# Substitutions in a nanobody designed against an archaeal PIN domain protein

A phenylalanine in the C-terminal loop stood out in the binding site of the target, a PIN domain-containing protein from Archaea. The site also took in a helix and neighboring strands. All structures here were computer models, and every effect on binding was predicted from them rather than measured.

Target sequence: MEEILYDTNILIDLLKQNTENIKGYTTALNIVEYPKILKIKQLNIIYPTPRDYKTAITISKNLYKKGKPVPAIDIITAAIAINRKLTLLTKNIHFKYIKEVEEKLQLKLIKHSFSIKPS

Starting nanobody: QVQLVESGGGLVQAGGSLRLSCAASGYLSVLYNMGWYRQAPGKERELVAGISGIDGSTYYADSVKGRFTISRDNAKNTVYLQMNSLKPEDTAVYYCAAINILTDRPDYWGQGTQVTVSS

Folding the sequences together gives this model.
Amino acid sequence: MEEILYDTNILIDLLKQNTENIKGYTTALNIVEYPKILKIKQLNIIYPTPRDYKTAITISKNLYKKGKPVPAIDIITAAIAINRKLTLLTKNIHFKYIKEVEEKLQLKLIKHSFSIKPS
Amino acid sequence: QVQLVESGGGLVQAGGSLRLSCAASGYLSVLYNMGWYRQAPGKERELVAGISGIDGSTYYADSVKGRFTISRDNAKNTVYLQMNSLKPEDTAVYYCAAINILTDRPDYWGQGTQVTVSS
Repeated sequence: MEEILYDTNILIDLLKQNTENIKGYTTALNIVEYPKILKIKQLNIIYPTPRDYKTAITISKNLYKKGKPVPAIDIITAAIAINRKLTLLTKNIHFKYIKEVEEKLQLKLIKHSFSIKPS
Repeated sequence: QVQLVESGGGLVQAGGSLRLSCAASGYLSVLYNMGWYRQAPGKERELVAGISGIDGSTYYADSVKGRFTISRDNAKNTVYLQMNSLKPEDTAVYYCAAINILTDRPDYWGQGTQVTVSS
């Protein structure tokens, strides 16, 4: 089973579809951003640690060197995913920029267009 | 283990309608998109319609746009394909599939249900 960290935009979509029980992780920061996430059962909540902020600061420094600043909440989310070896599931393009400076990020970026291969 | 069981196929006159159902037994995480594929004799299996497990967005092949409608009933764990204005070229075996969002490949297939459209 994949170890998934769900970003807020994915959880909002799942809530709109009345999904109330999924397995995986989210962050306390995502819940602060959208408290209705608490309606989802079996979702494990990760609280950021000092190590996560240290990782996030390193990522932020590298993003500034490339002229591609990203909001702090996204950088901290990526740091959590990296430190716990989780696959981050998101629609947010900012994580593509983070991946460019930190290849250890396991990222599944969901496009708005539906993509399927037959076999 | 997940099993997909299609139903609702049959013989119908051109211009008629059919509604296919795909019932899933077992747990399917939201990390699966659901799709209807079809395979006509001598042809490769092609994606006809799909619905996202994340946000419910839909996809239709150009050959069926405006005539077919995919929908989902999460309470019944069932996906439907409403097929209107059927044409003889819609004749095929129709398969339900669960497509892994992380790999974009089908992990589970139904047994198939025959749809035959007579002129």

Numbering ran sequentially along each chain, not by an antibody scheme, and residues belong to the nanobody unless marked as the target's. At the start, Asn33, Ser52 and Tyr59 lay against target Phe114, the CDR2 backbone hydrogen-bonded to target Gln17, and CDR3 engaged target Lys108. Each round modified the best design so far, called the parent sequence.

## 1. Leu102→Met and Asp104→Glu

Leu102→Met and Asp104→Glu, both in CDR3, were together favored by the calculation and carried forward. Met102 kept the leucine's contacts with target Ile4 and Lys108 and added target Thr87. Glu104 preserved the salt bridge to target Lys108 while reaching target Lys117. Tyr37 and Pro106 lost contact with target Pro118 and Ser119, respectively. The longer side chains probably spanned the gap more easily, although neither could be credited alone.

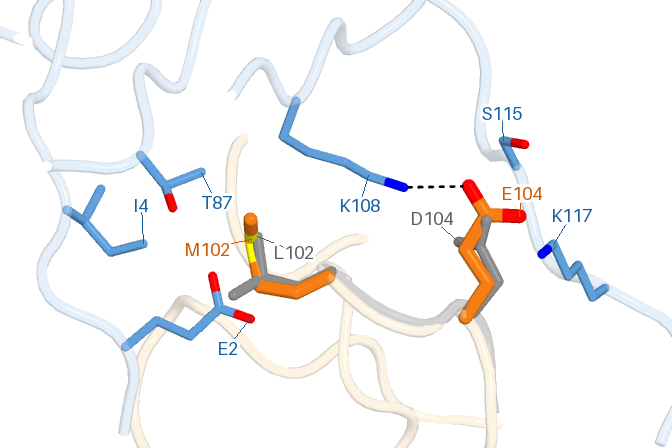
Leu102→Met and Asp104→Glu, with old side chains in gray, new ones in orange, and target residues including Ile4, Thr87, Lys108 and Lys117 in blue. In every panel, a dashed line is a polar contact in that particular model; some don't hold up in repeat predictions, and the text doesn't count them.

## 2. Ser29→Asp and Leu31→Gln

The calculation disfavored the CDR1 pair Ser29→Asp and Leu31→Gln, which was discarded. Ser29 had no persistent partner, and Asp29 only grazed target Met1, Tyr6 and Lys23. Position 31 shifted from target Met1 to target Ile4, and Val30 gained target Tyr6. Placing an amide and a charge beside this largely nonpolar patch may have cost more in lost hydration than the contacts returned.

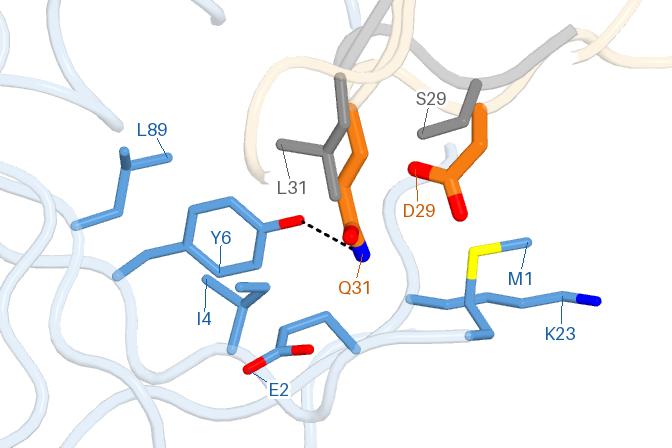
Ser29→Asp and Leu31→Gln near target Met1, Ile4, Tyr6 and Lys23.

## 3. Ser52→Tyr

Ser52→Tyr in CDR2 was favored and entered the parent sequence. The serine had only brushed target Gln17 and Phe114, whereas the tyrosine rested against target Ile110 and Phe114. Elsewhere, Leu31 gained target Ile22, Ile54 gained target Asp13, and Met102 gained target Leu89. The aromatic ring apparently filled unused space, and the added packing seemed to outweigh a lost salt bridge between Asp55 and target Lys91.

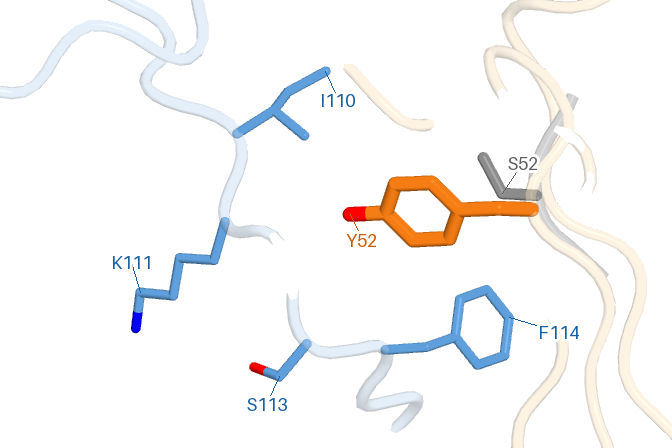
Ser52→Tyr beside target Ile110, Lys111, Ser113 and Phe114.

## 4. Gly53→Ser

Gly53→Ser, also in CDR2, was disfavored, so glycine stayed. The backbone hydrogen bond from Gly53 to target Gln17 gave way to a marginal contact. Asp55 picked up a backbone bond to that glutamine, but Leu31 lost target Ile22 and Met102 lost target Leu89. Glycine allows backbone angles that strain other residues, and this loop may have relied on that freedom.

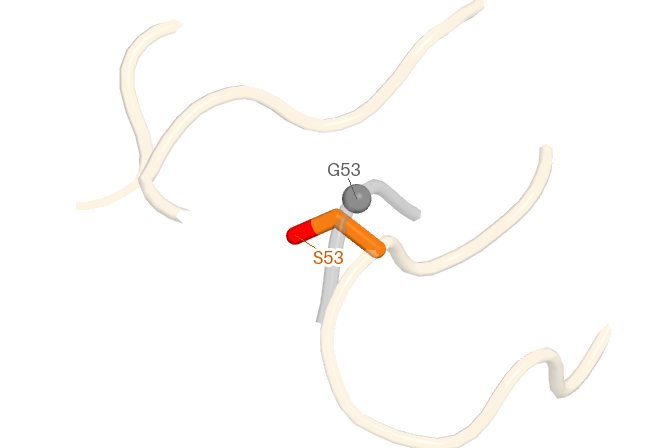
Gly53→Ser, with no target residue near enough to be drawn.

## 5. Ser29→Gln

The calculation disfavored Ser29→Gln in CDR1, and it was not retained. Neither side chain held a lasting contact with the target, and the only gain was a hydrogen bond from framework Arg72 to target Gln17. The contacts did not explain the result.

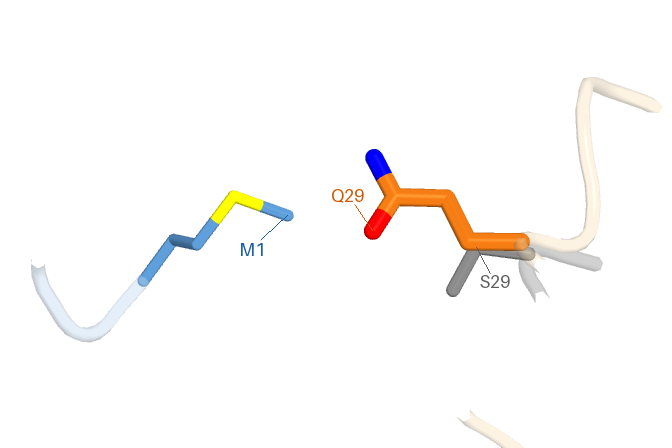
Ser29→Gln shown with target Met1.

## 6. Gly50→Met and Tyr59→Asn

Made together in CDR2, Gly50→Met and Tyr59→Asn were favored and joined the parent sequence. Gly50 had scarcely reached target Phe114, but Met50 packed against it, and the smaller Asn59 kept the tyrosine's contact with the same residue. In the framework, Tyr37 gained a hydrogen bond to the backbone of target Ile116 and Arg45 met target Pro118. Val30 also reached target Thr19.

Methionine's flexible, polarizable side chain suits aromatic rings, so moving bulk from position 59 to position 50 plausibly seated the target's phenylalanine better. The substitutions were not tested separately.

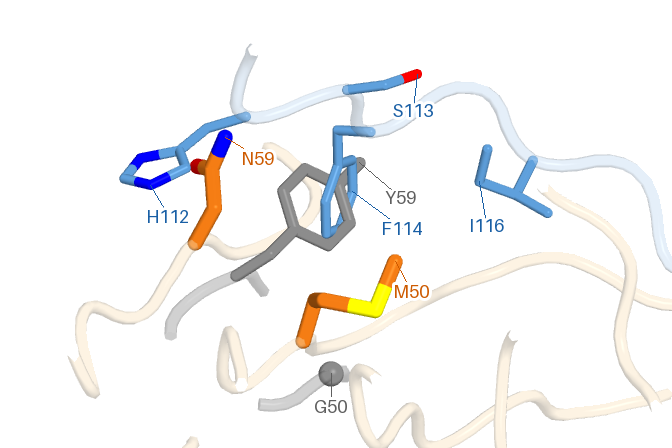
Gly50→Met and Tyr59→Asn with target His112, Ser113, Phe114 and Ile116.

## 7. Pro106→Ala

Pro106→Ala in CDR3 was neither favored nor disfavored, and the parent sequence stood. Proline had lain against target Ile116 and Pro118, while alanine only skimmed target Ser119. Val30 also lost target Thr19. These contacts therefore seemed to contribute little to predicted binding.

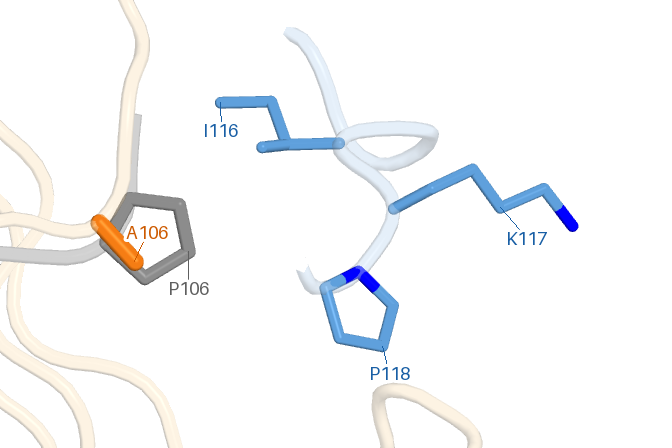
Pro106→Ala beside target Ile116, Lys117 and Pro118.

## 8. Tyr32→Thr

The calculation was essentially indifferent to Tyr32→Thr in CDR1, which was not kept. Neither residue engaged the target steadily, but the neighbors rearranged. Val30 traded target Leu14 for target Ile22, and Leu31 gained target Tyr6 and Leu14, while Met102 lost target Leu89. One set of nonpolar contacts may simply have replaced another of similar worth.

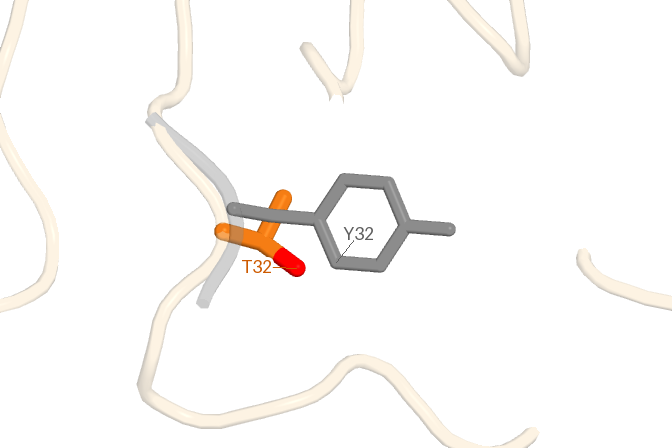
Tyr32→Thr, with no target residue within drawing range.

## 9. Gly35→Ala

Gly35→Ala, at the end of CDR1, made no appreciable difference and was not adopted. The position had no stable target contact with either residue. Framework Ala61 lost its contact with target Phe114, apparently at little cost.

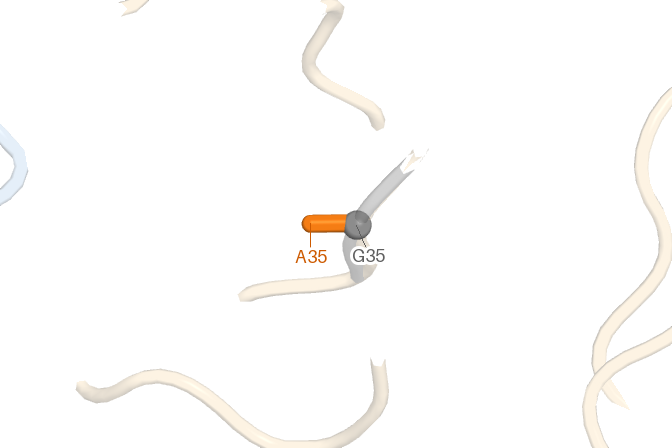
Gly35→Ala, with no target residue close enough to appear.

## 10. Tyr52→Gln

Tyr52→Gln in CDR2 was strongly disfavored by the calculation, and tyrosine remained. In the current parent sequence, Tyr52 lay against target His112 and hydrogen-bonded to the backbone of target His112 and Ser113. Glutamine bonded to the backbone of target Lys111 and His112 but lacked the packing. Also lost were the hydrogen bond from Ser57 to target His112 and the contacts of Tyr37 and Ile99 with target Ile116.

Since both serine and glutamine fared worse than tyrosine, a polar group alone seemed insufficient. The ring probably helped hold the target's loop against the nanobody.

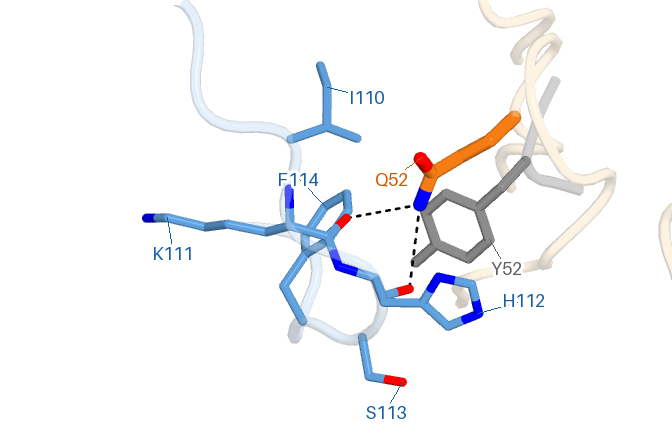
Tyr52→Gln along the target segment from Ile110 to Phe114.

## 11. Gly35→Ala and Pro106→Ala

Combining Gly35→Ala in CDR1 with Pro106→Ala in CDR3 left the prediction about level, and neither was carried forward. Neither alanine made a lasting target contact, so the proline's packing with target Ile116 and Pro118 went unreplaced. Val30 lost target Thr19, and Arg72 lost its bond to target Gln17. Substitutions that had been neutral separately stayed neutral together.

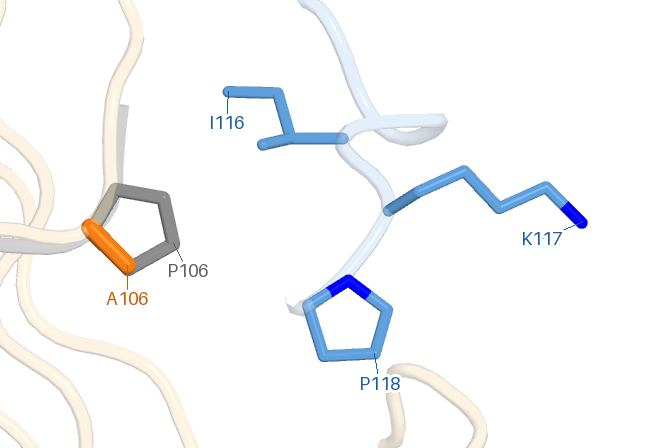
Pro106→Ala shown with target Ile116, Lys117 and Pro118.

## 12. Ser29→Gln and Tyr32→Thr

The calculation strongly disfavored Ser29→Gln with Tyr32→Thr, and CDR1 was left unchanged. Unlike serine, Gln29 reached target Met1, while position 32 still had no steady partner. Leu31 gained target Tyr6, but Val30 lost target Leu14 and Arg72 lost target Gln17. Each loss had also appeared in a neutral round, so neither alone explained the large penalty. Together, the substitutions may have disturbed the shape of the loop.

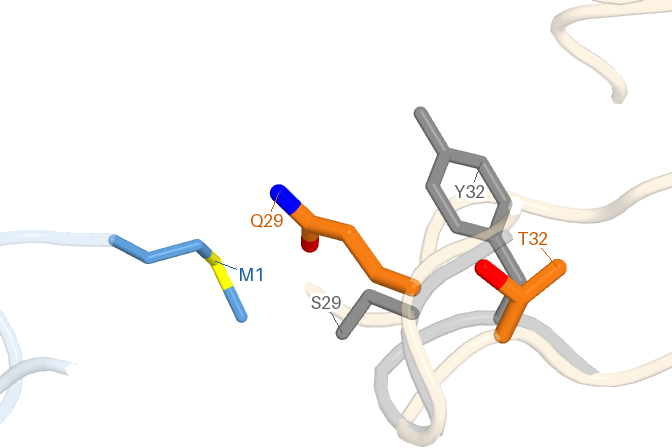
Ser29→Gln and Tyr32→Thr with target Met1.

## 13. Glu104→Leu

Glu104→Leu in CDR3 was heavily disfavored and was dropped. Glutamate had formed a salt bridge with target Lys108 and packed against both that lysine and target Ile116. Leucine made only glancing contact with target Lys108, Ile116 and Lys117, and Ile101 replaced Met102 against target Leu89. The likeliest cause was the loss of a negative charge opposite the lysine, along with the packing that accompanied it.

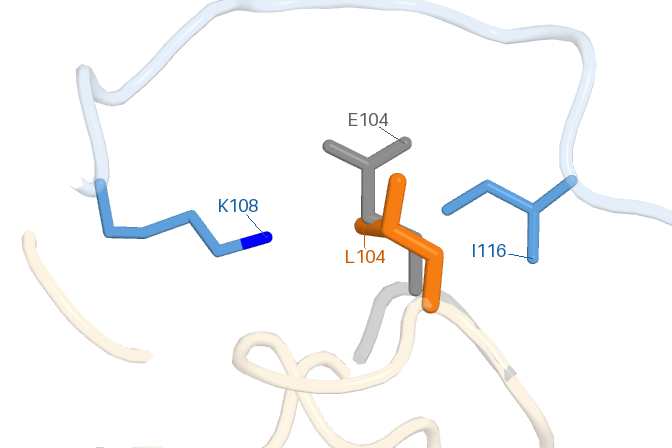
Glu104→Leu beside target Lys108 and Ile116.

## 14. Ile54→Val

Ile54→Val in CDR2 was disfavored, and the parent sequence kept isoleucine. Ile54 had touched target Ile10, Asp13 and Leu14 on the helix, as well as target Ile110. Valine retained the backbone hydrogen bond to target Gln17 but no longer reached target Leu14 or Ile110. Pro106 also lost target Ile116. Being one carbon shorter, valine probably left this mostly hydrophobic recess underfilled.

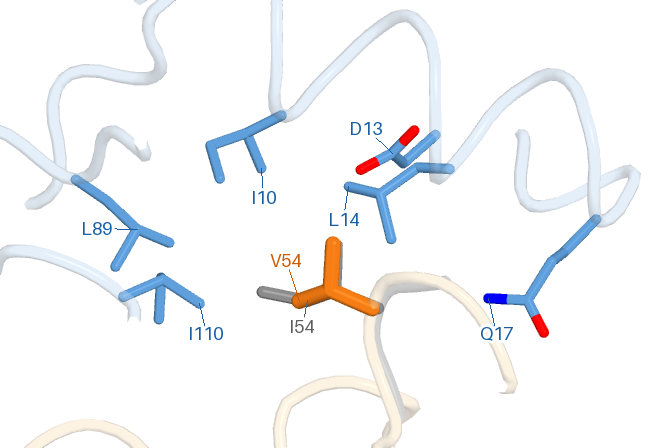
Ile54→Val among target Ile10, Asp13, Leu14, Gln17 and Ile110.

## 15. Asp55→Glu and Glu104→Ser

Asp55→Glu in CDR2 and Glu104→Ser in CDR3 were jointly disfavored and set aside. Glu55 kept the hydrogen bond to target His112 and shifted its packing to that residue, yet remained near the like charge of target Asp13. Ser104 offered target Lys108 a hydrogen bond in place of the salt bridge and packing. Ser57 and Arg72 lost their bonds to target His112 and Gln17, respectively. A cost from losing the salt bridge would agree with round 13, although Glu55 could have contributed.

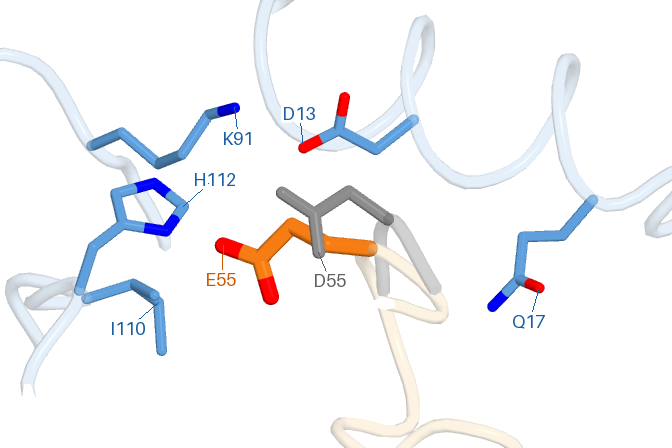
Asp55→Glu near target Asp13, Gln17, Lys91 and His112.

## 16. Ser29→Gln and Pro106→Ala

With Ser29→Gln in CDR1 and Pro106→Ala in CDR3, the calculation showed no clear preference, so the parent sequence was retained. Neither new residue contacted the target consistently. The proline's packing disappeared, Val30 lost target Thr19, and Ile54 lost target Leu14. The contacts did not reveal why Gln29 was tolerated here when the variants of rounds 5 and 12 were disfavored.

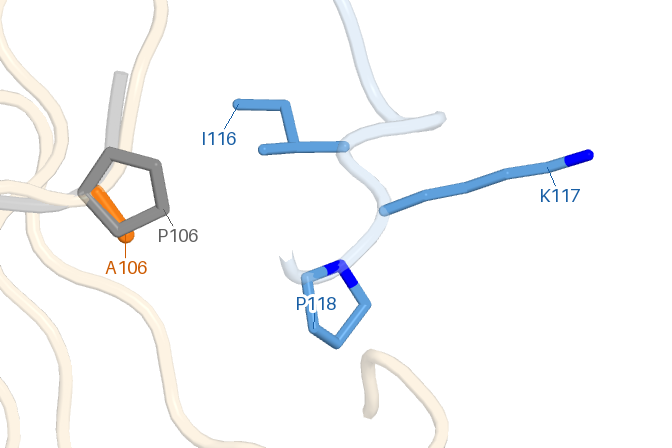
Pro106→Ala and the target segment from Ile116 to Pro118.

## 17. Gly53→Tyr and Pro106→Phe

Gly53→Tyr in CDR2 with Pro106→Phe in CDR3 was disfavored by a wide margin and discarded. Tyr53 packed against target Leu14, which Val30 no longer touched. Positions 53 and 54 both lost their backbone hydrogen bonds to target Gln17, although Asp55 gained one. Phe106 kept target Pro118 and exchanged target Ile116 for target Lys117. As in round 4, a side chain at position 53 appeared to upset the CDR2 backbone, but an effect of Phe106 could not be excluded.

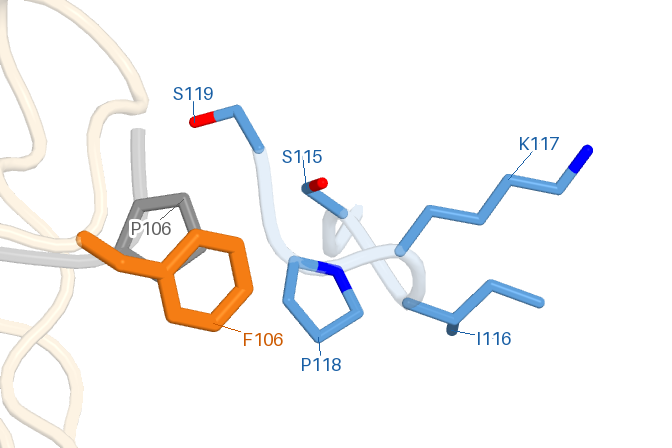
Pro106→Phe along the target segment from Ser115 to Ser119.

## 18. Asp55→Tyr and Pro106→Asn

Asp55→Tyr in CDR2 and Pro106→Asn in CDR3 were strongly disfavored as a pair and were not kept. Asp55 had hydrogen-bonded to target His112 while lying against the similarly charged target Asp13, and Pro106 had rested on target Ile116 and Pro118. The variant could not be placed reliably on the target, so its contacts were unknown and neither substitution could be singled out.

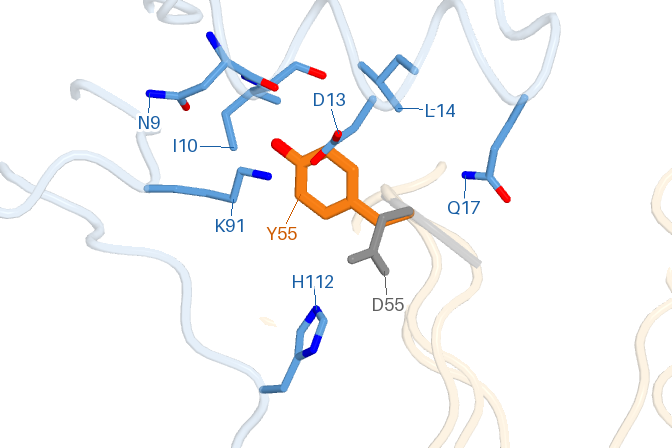
Asp55→Tyr, with the variant superimposed on the pose of the parent sequence, near target Asp13, Gln17, Lys91 and His112.

## The resulting design

The best design was that of round 6, carrying Gly50→Met, Ser52→Tyr, Tyr59→Asn, Leu102→Met and Asp104→Glu. The calculation strongly favored it over the starting nanobody, and its interface was predicted with moderate confidence.

Final nanobody: QVQLVESGGGLVQAGGSLRLSCAASGYLSVLYNMGWYRQAPGKERELVAMIYGIDGSTNYADSVKGRFTISRDNAKNTVYLQMNSLKPEDTAVYYCAAINIMTERPDYWGQGTQVTVSS

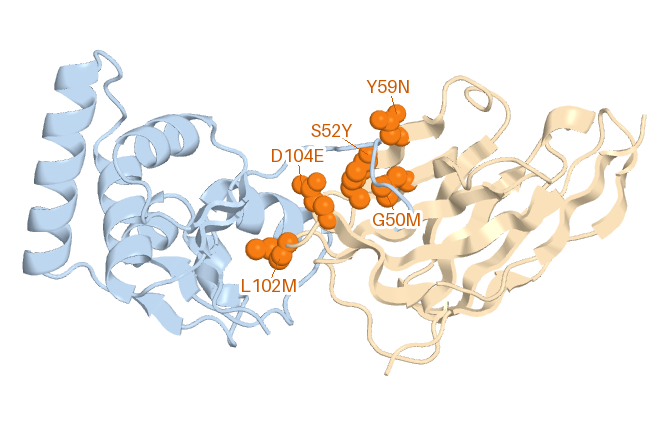
The whole final complex, with the target in pale blue, the nanobody in pale orange, and side chains that differ from the start as orange spheres.

## What the predictions favored against this target

CDR2 carried much of the modelled interface. The predictions favored tyrosine at position 52, with its ring against target His112, and isoleucine at 54, large enough to span the target's helix and Ile110. Glycine was preferred at 53, where the backbone bonded to target Gln17. Around target Phe114, flexible Met50 and compact Asn59 were favored as a pair. In CDR3, the preference was for an acidic residue at 104 facing target Lys108, with glutamate favored alongside a long, nonpolar Met102 over target Ile4, Thr87 and Leu89.

The predictions argued against adding a side chain at 53, shortening 54, removing the ring at 52 or removing the charge at 104. Asp55 was best left in place despite its acidic neighbor on the target, though it was replaced only in paired substitutions. Polar substitutions at 29, 31 and 32 brought no gain and were often disfavored, while alanine at 35 or 106 was tolerated without benefit.